Substitutions in a nanobody designed against a Moraxella isomerase

The target was 5-carboxymethyl-2-hydroxymuconate isomerase from Moraxella: MPQVIIELAPSVKASEQAVLTAVNQALDDSGVFRLSDIKSRLYRPEFCLVGDGTMPQGFVYVKVAIMAGRSDEIKANLAECVMTALKNLLSADNPDIQYGVEVVDLAGYLKG

The starting binder was a nanobody (VHH): QVQLQESGGGLEQPGGSLRLSCATSGVTISNFNSGWYRQAPGKQRELVATFGRKGSTYYADFVEGRFTISRDNAKNTVYLQMNGLRPEDTAVYYCHALIGGPDGGPPQFYWGQGTQVTVSS

A model of the two together, with the target as the first chain:
Amino acid sequence: MPQVIIELAPSVKASEQAVLTAVNQALDDSGVFRLSDIKSRLYRPEFCLVGDGTMPQGFVYVKVAIMAGRSDEIKANLAECVMTALKNLLSADNPDIQYGVEVVDLAGYLKG
Amino acid sequence: QVQLQESGGGLEQPGGSLRLSCATSGVTISNFNSGWYRQAPGKQRELVATFGRKGSTYYADFVEGRFTISRDNAKNTVYLQMNGLRPEDTAVYYCHALIGGPDGGPPQFYWGQGTQVTVSS
């Protein structure tokens, strides 16, 4: 049920598999989801721009879409756990990158 | 039902230490994501630390290595060891638990009543 999209700027020094694993593990550790239902994919966009290009250009963005009905407290906690997992993994090799994590409700979602 | 009871708050000097406890009843804490938030007057509640269901720990950036979250499964209790206290740590500290999931019913977020931590300036 969690659909997870990760966008990783080309300049970020990371193993893509390590990022996927860290995010899924943080979500699993919440206890909210069955591990087998967490579906994550990672993209490195071909073209990125932060601001006007004169500042550090690295970023990671994670969007976690979940079934509606969870409280704002649950969504905030999930976002913070994912954020912390990303920083623990990436900060040593990437001191100047920006992190964004969003937890949203799935809208009009059908599972087949 | 599920109840969370904080203790261990108080008045401390800068650089001092406090140990907060959160006793849990109505559920076995080792099966849940649990942890601590804090709220200073006029501010939004903010995450301090969490102890994940599978044992991972997560800390807010402002903790800067000064606090340690731990869990004693035998006592059904979560702790926050707070060292190197600063005046900006002054807040009400709330323990929380995220209970439920695929086999345990709809997930619910539970709060304790809070315990005041005051660090003198």

The site comprised target helix residues from Gln25 to Ser30 and from Glu73 to Asn88, together with the loop from Gly31 to Arg34. The nanobody's second binding loop, CDR2, faced the target's acidic Asp28 and Asp29, while CDR3 covered the target loop and Ile74. Numbering is sequential along each chain and follows no antibody scheme. All structures and binding outcomes described here were computed, not measured.

The variant Y58L/L98W ranked far worse than the starting design and had no reliable pose. Tyr58 in CDR2 had hydrogen-bonded to target Asp29 and rested against Cys81 and Thr84, while Leu98 in CDR3 had covered target Val32 and Ile74. Leucine cannot make that hydrogen bond, and tryptophan may have crowded the hydrophobic patch.

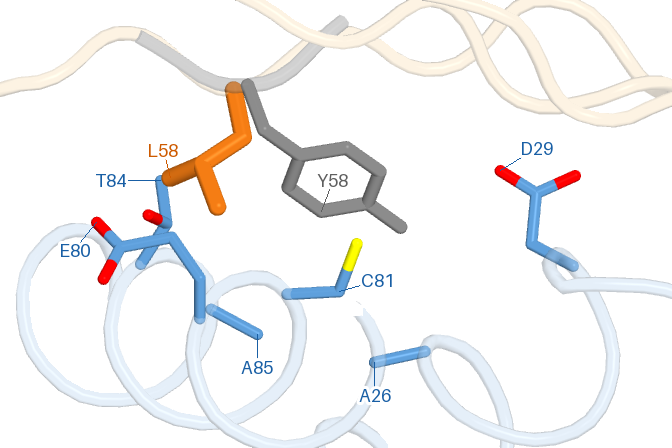
Y58L overlaid on the earlier pose, with the old side chain gray, the new one orange and target residues including Asp29, Cys81 and Thr84 blue. Dashes in these pictures mark polar contacts in a single prediction; the text follows the consensus of the predictions, so the two can differ.

Predicted affinity was also much lower for K54L/L98Y, which could not be placed with confidence. It removed the charge that binder Lys54 used for a salt bridge to target Asp28, and put a larger, more polar residue at 98. Either change could have been responsible.

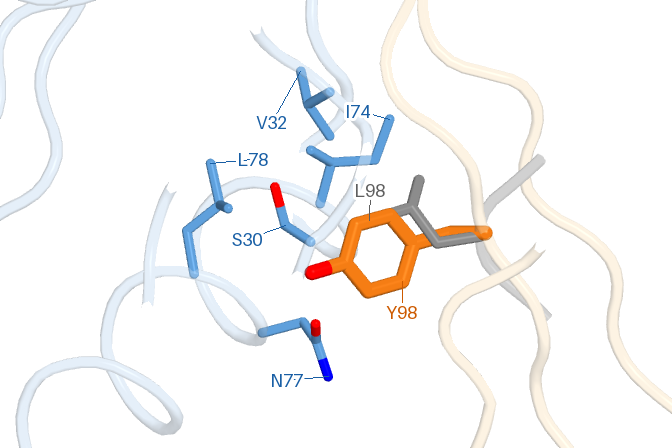
L98Y overlaid on the earlier pose, near target Val32 and Ile74.

T50Y/P102F ranked far below the start. Thr50 in CDR2 had only grazed target Asn77 and Cys81, whereas Pro102 in CDR3 had lain against target Val32, Phe33 and Arg34. Losing the rigid proline may have loosened CDR3, but the variant gave no dependable structure to inspect.

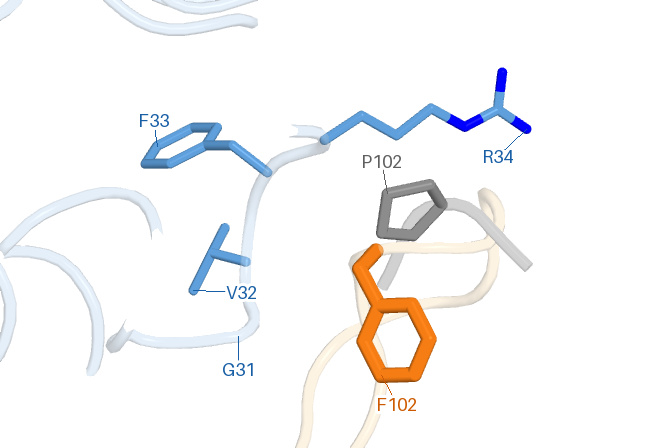
P102F beside the target loop from Gly31 to Arg34.

With G52W/D103W, predicted affinity fell sharply and the binding mode became uncertain. Binder Gly52, in marginal contact with target Asp29, may have occupied too small a space for tryptophan. The other substitution removed the carboxylate that paired binder Asp103 with target Arg34.

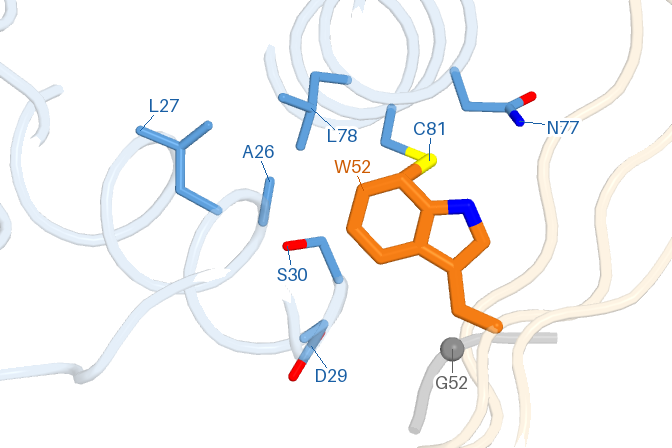
G52W among target Asp29, Ser30 and Cys81.

R53H/P107W likewise ranked far worse, with no convincing pose. Binder Arg53 had formed a salt bridge to target Asp28 and backbone hydrogen bonds with Asp29, and binder Pro107 had touched target Val32. The shorter, mostly neutral histidine would replace that salt bridge poorly, although its effect was not separated from the tryptophan's.

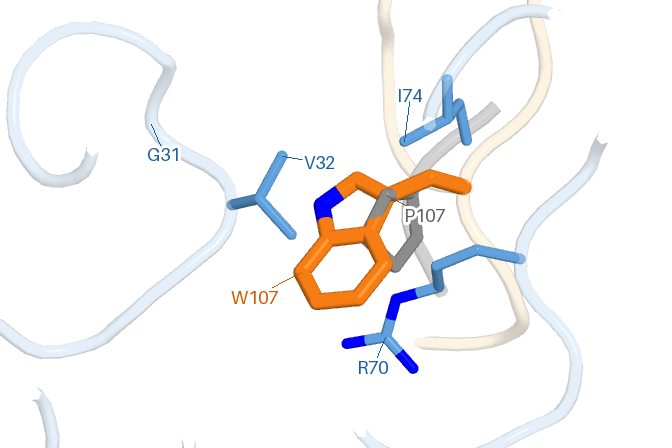
P107W overlaid on the earlier pose, near target Val32 and Ile74.

T50Y/F109L ranked better and replaced the start as the parent for subsequent variants. Tyr50 packed against target Cys81, which threonine had scarcely reached, and Leu109 in CDR3 kept phenylalanine's contacts with target Glu73, Ile74 and Asn77. Elsewhere, binder Tyr37 gained a hydrogen bond to target Asn77, and binder Tyr58 shifted from target Cys81 and Thr84 to Ala85. Better filling near Cys81 may have helped, but neither substitution was tested alone. The result also cast suspicion on P102F in the earlier pairing with T50Y.

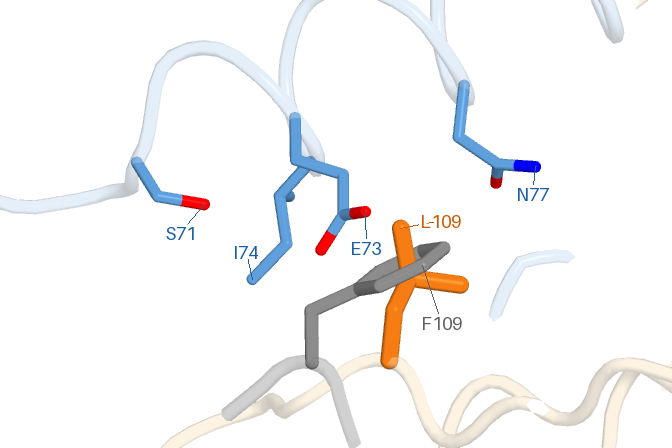
F109L beside target Glu73, Ile74 and Asn77.

Against this parent, Y50F/P107F had much lower predicted affinity and no trustworthy pose. Phenylalanine retained the ring that had met target Cys81 but lacked the hydroxyl. Since both aromatic replacements of binder Pro107 accompanied large losses, a compact proline may suit the space beside target Val32, though a role for the hydroxyl was not excluded.

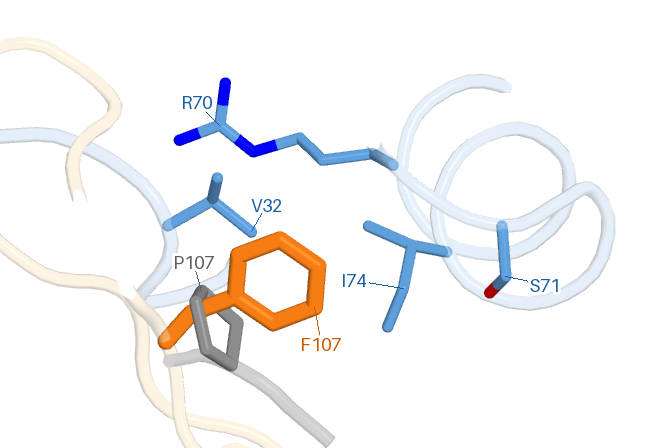
P107F near target Val32, Arg70 and Ile74.

Y50K alone ranked far worse. Lysine still reached target Cys81, but other contacts rearranged: binder Tyr59 lost a backbone hydrogen bond to target Asn88, and binder Asp61 stopped packing against target Lys87, while binder Leu47 and Tyr58 gained contact with target Thr84. A flexible, charged chain probably suited the surface around Cys81 less well than tyrosine's uncharged ring.

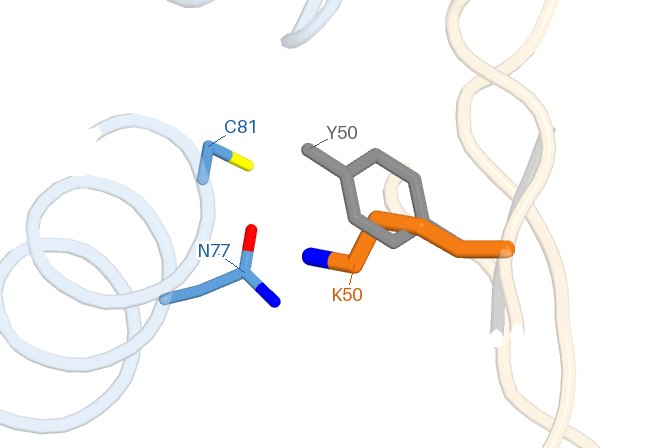
Y50K beside target Asn77 and Cys81.

Y58L/P102R lowered predicted affinity greatly and left the pose unresolved. It removed both binder Tyr58, which had hydrogen-bonded to target Asp29 and contacted Ala85, and the proline lying against the target loop. Each position had now featured in two large losses, always with a partner substitution.

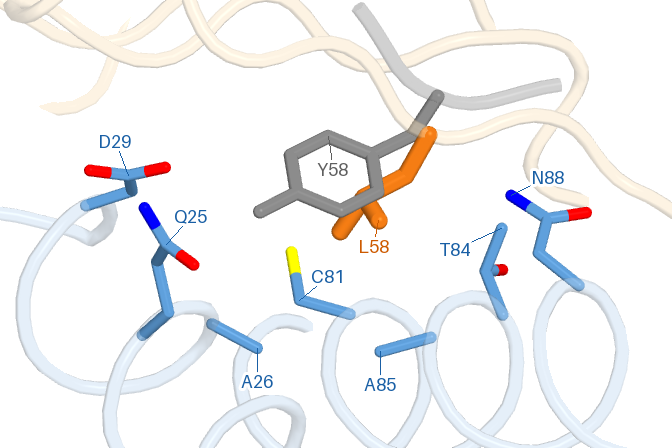
Y58L near target Asp29, Thr84 and Ala85.

The pair S56F/Y59F ranked worse than the parent. Binder Ser56 had hydrogen-bonded to target Gln25, whereas phenylalanine merely leaned against it, and binder Tyr58 picked up a bond to that glutamine. Binder Phe59 kept the backbone hydrogen bond to target Asn88. A nonpolar ring at 56 may have been a poor match for this polar patch.

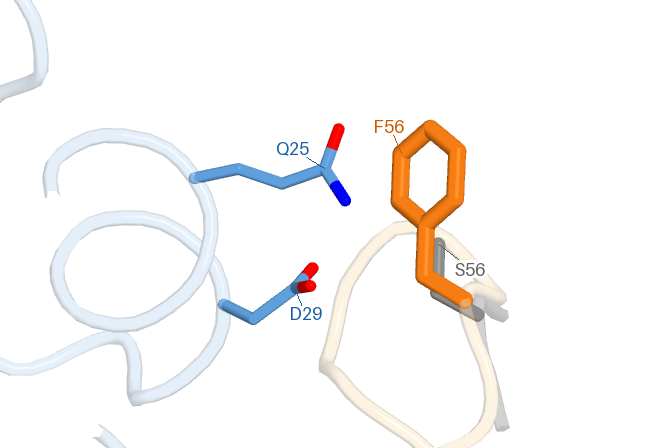
S56F beside target Gln25 and Asp29.

For L109I, predicted affinity was far lower, and no reliable complex emerged. Leucine and phenylalanine had both fitted against target Glu73, Ile74 and Asn77. Isoleucine is similarly hydrophobic but branches closer to the backbone, suggesting that side-chain shape mattered here.

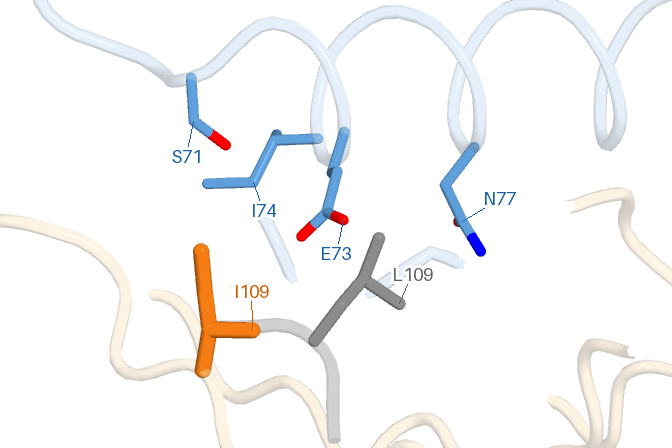
L109I beside target Glu73, Ile74 and Asn77.

N33D ranked far worse, again without a credible pose. Asn33 in CDR1 had contacted target Ser30. Aspartate is almost the same size, so the likely costs were a lost hydrogen-bond donor and a new negative charge near target Asp29.

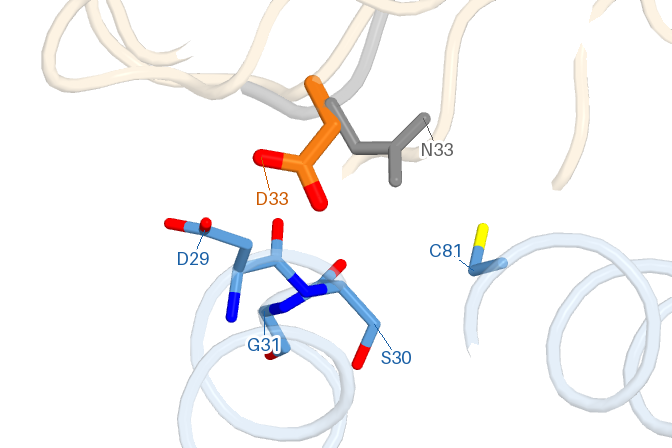
N33D overlaid on the earlier pose, near target Asp29 and Ser30.

A large drop in predicted affinity followed Y58K/G100F, whose placement was uncertain. Lysine could in principle pair with target Asp29, but it lacks the ring that binder Tyr58 laid against that residue and Ala85. Binder Gly100 had only brushed target Gly31, and phenylalanine there may have distorted CDR3.

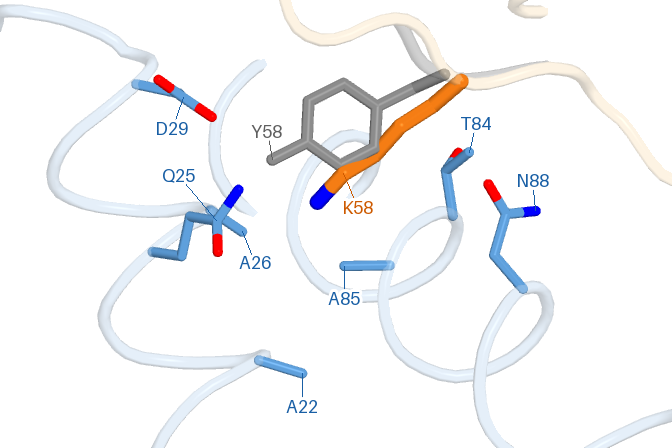
Y58K overlaid on the earlier pose, near target Asp29 and Ala85.

S56R raised predicted affinity and became the parent. Serine's hydrogen bond to target Gln25 gave way to arginine packing along Gln25 and Asp29, with a salt bridge to Asp29. Binder Arg53 lost its packing against target Asp28, apparently a tolerable cost. The gain belonged to this single substitution, probably because arginine supplied both reach and a complementary charge, which phenylalanine had lacked.

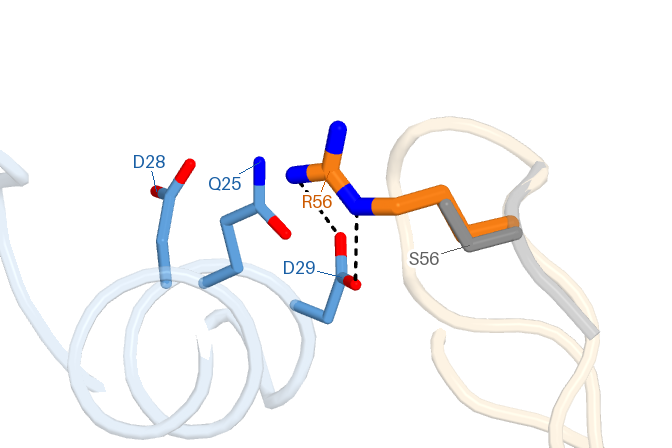
S56R beside target Gln25, Asp28 and Asp29.

Y59H/P102D ranked worse than the new parent. Binder His59 made a backbone hydrogen bond to target Asn88, which tyrosine had only skimmed in that parent. Asp102, however, lost proline's close fit against the target loop, and the salt bridge from binder Asp103 to target Arg34 disappeared. These CDR3 losses plausibly outweighed the added bond.

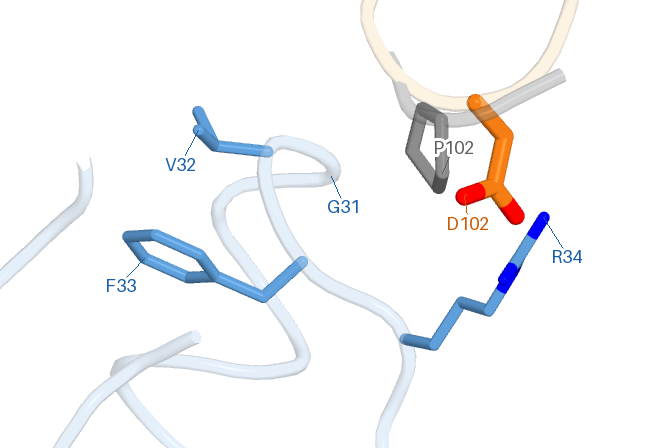
P102D beside the target loop from Gly31 to Arg34.

Predicted affinity was much lower with G100L/L109N, and its pose was undetermined. Asparagine put a polar amide where binder Leu109 had met the hydrophobic target Ile74, while leucine replaced a flexible glycine near target Gly31. The two effects could not be separated.

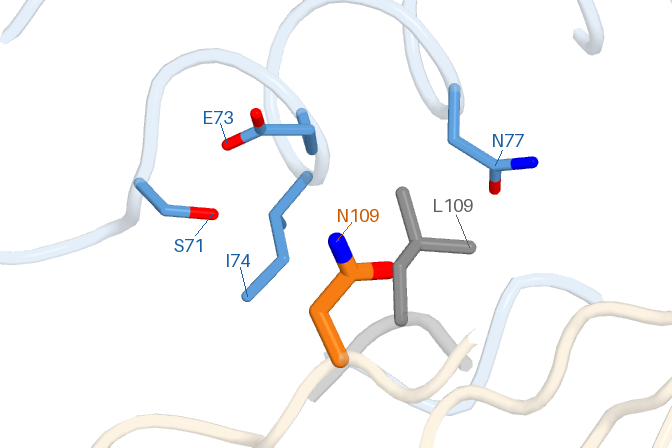
L109N beside target Glu73, Ile74 and Asn77.

N33Q/K54R ranked better, and both substitutions were kept. Where asparagine had simply touched target Ser30, the longer Gln33 hydrogen-bonded to that residue's backbone and to target Asn77. Binder Arg54 preserved lysine's salt bridge to target Asp28. Hydrogen bonds also appeared from binder Arg53 to the backbone of target Phe33 and from binder Arg56 to target Gln25, while one from binder Tyr37 to target Glu80 was lost. Glutamine's reach offered a plausible explanation, but Arg54 may also have contributed.

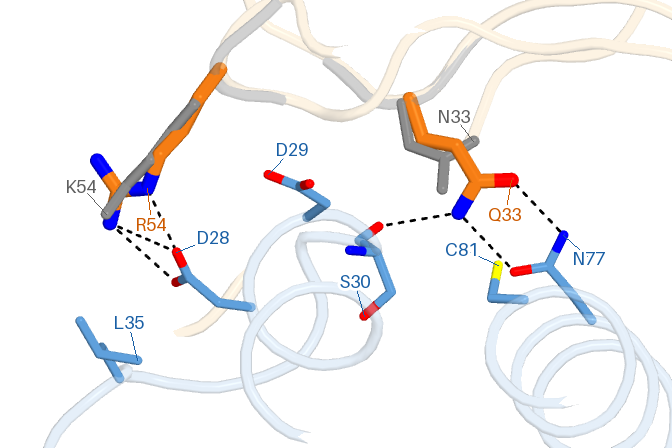
N33Q/K54R with target Asp28, Ser30 and Asn77.

The best design overall carried N33Q/T50Y/K54R/S56R/F109L, ranked far better than the start and had a confidently predicted interface: QVQLQESGGGLEQPGGSLRLSCATSGVTISNFQSGWYRQAPGKQRELVAYFGRRGRTYYADFVEGRFTISRDNAKNTVYLQMNGLRPEDTAVYYCHALIGGPDGGPPQLYWGQGTQVTVSS

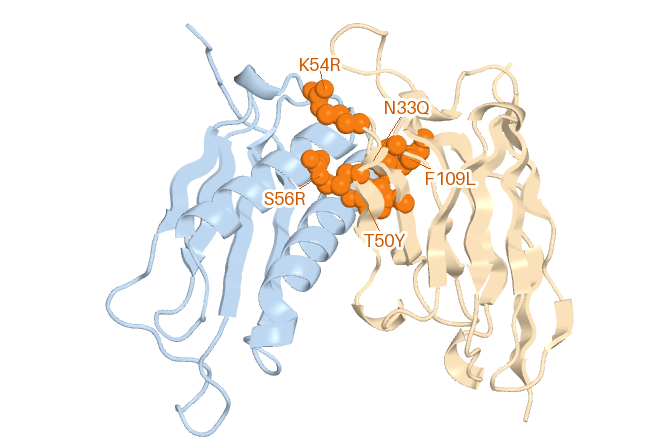
The final complex, with the target pale blue, the binder pale orange and side chains that differ from the start shown as orange spheres.

The predictions favored a binder that met the target's Asp28 and Asp29 with arginines at 53, 54 and 56 and a hydrogen-bonding tyrosine at 58. The best design also placed tyrosine at 50 against target Cys81, and a long, neutral amide at 33 between target Ser30 and Asn77. In CDR3, leucines at 98 and 109 and prolines at 102 and 107 covered the target loop and the patch around Ile74, with binder Asp103 pairing with target Arg34. Framework residues Tyr37, Leu47, Asp61 and Trp111 added contacts but were never varied.

Single substitutions argued most directly against a negative charge at binder position 33, lysine at 50 and branching next to the backbone at 109. Paired substitutions argued, less certainly, against replacing binder Tyr58 or either of those prolines, removing the charges at 53, 54 or 103, and adding bulky side chains at 52, 98 or 100 or a nonpolar ring at 56.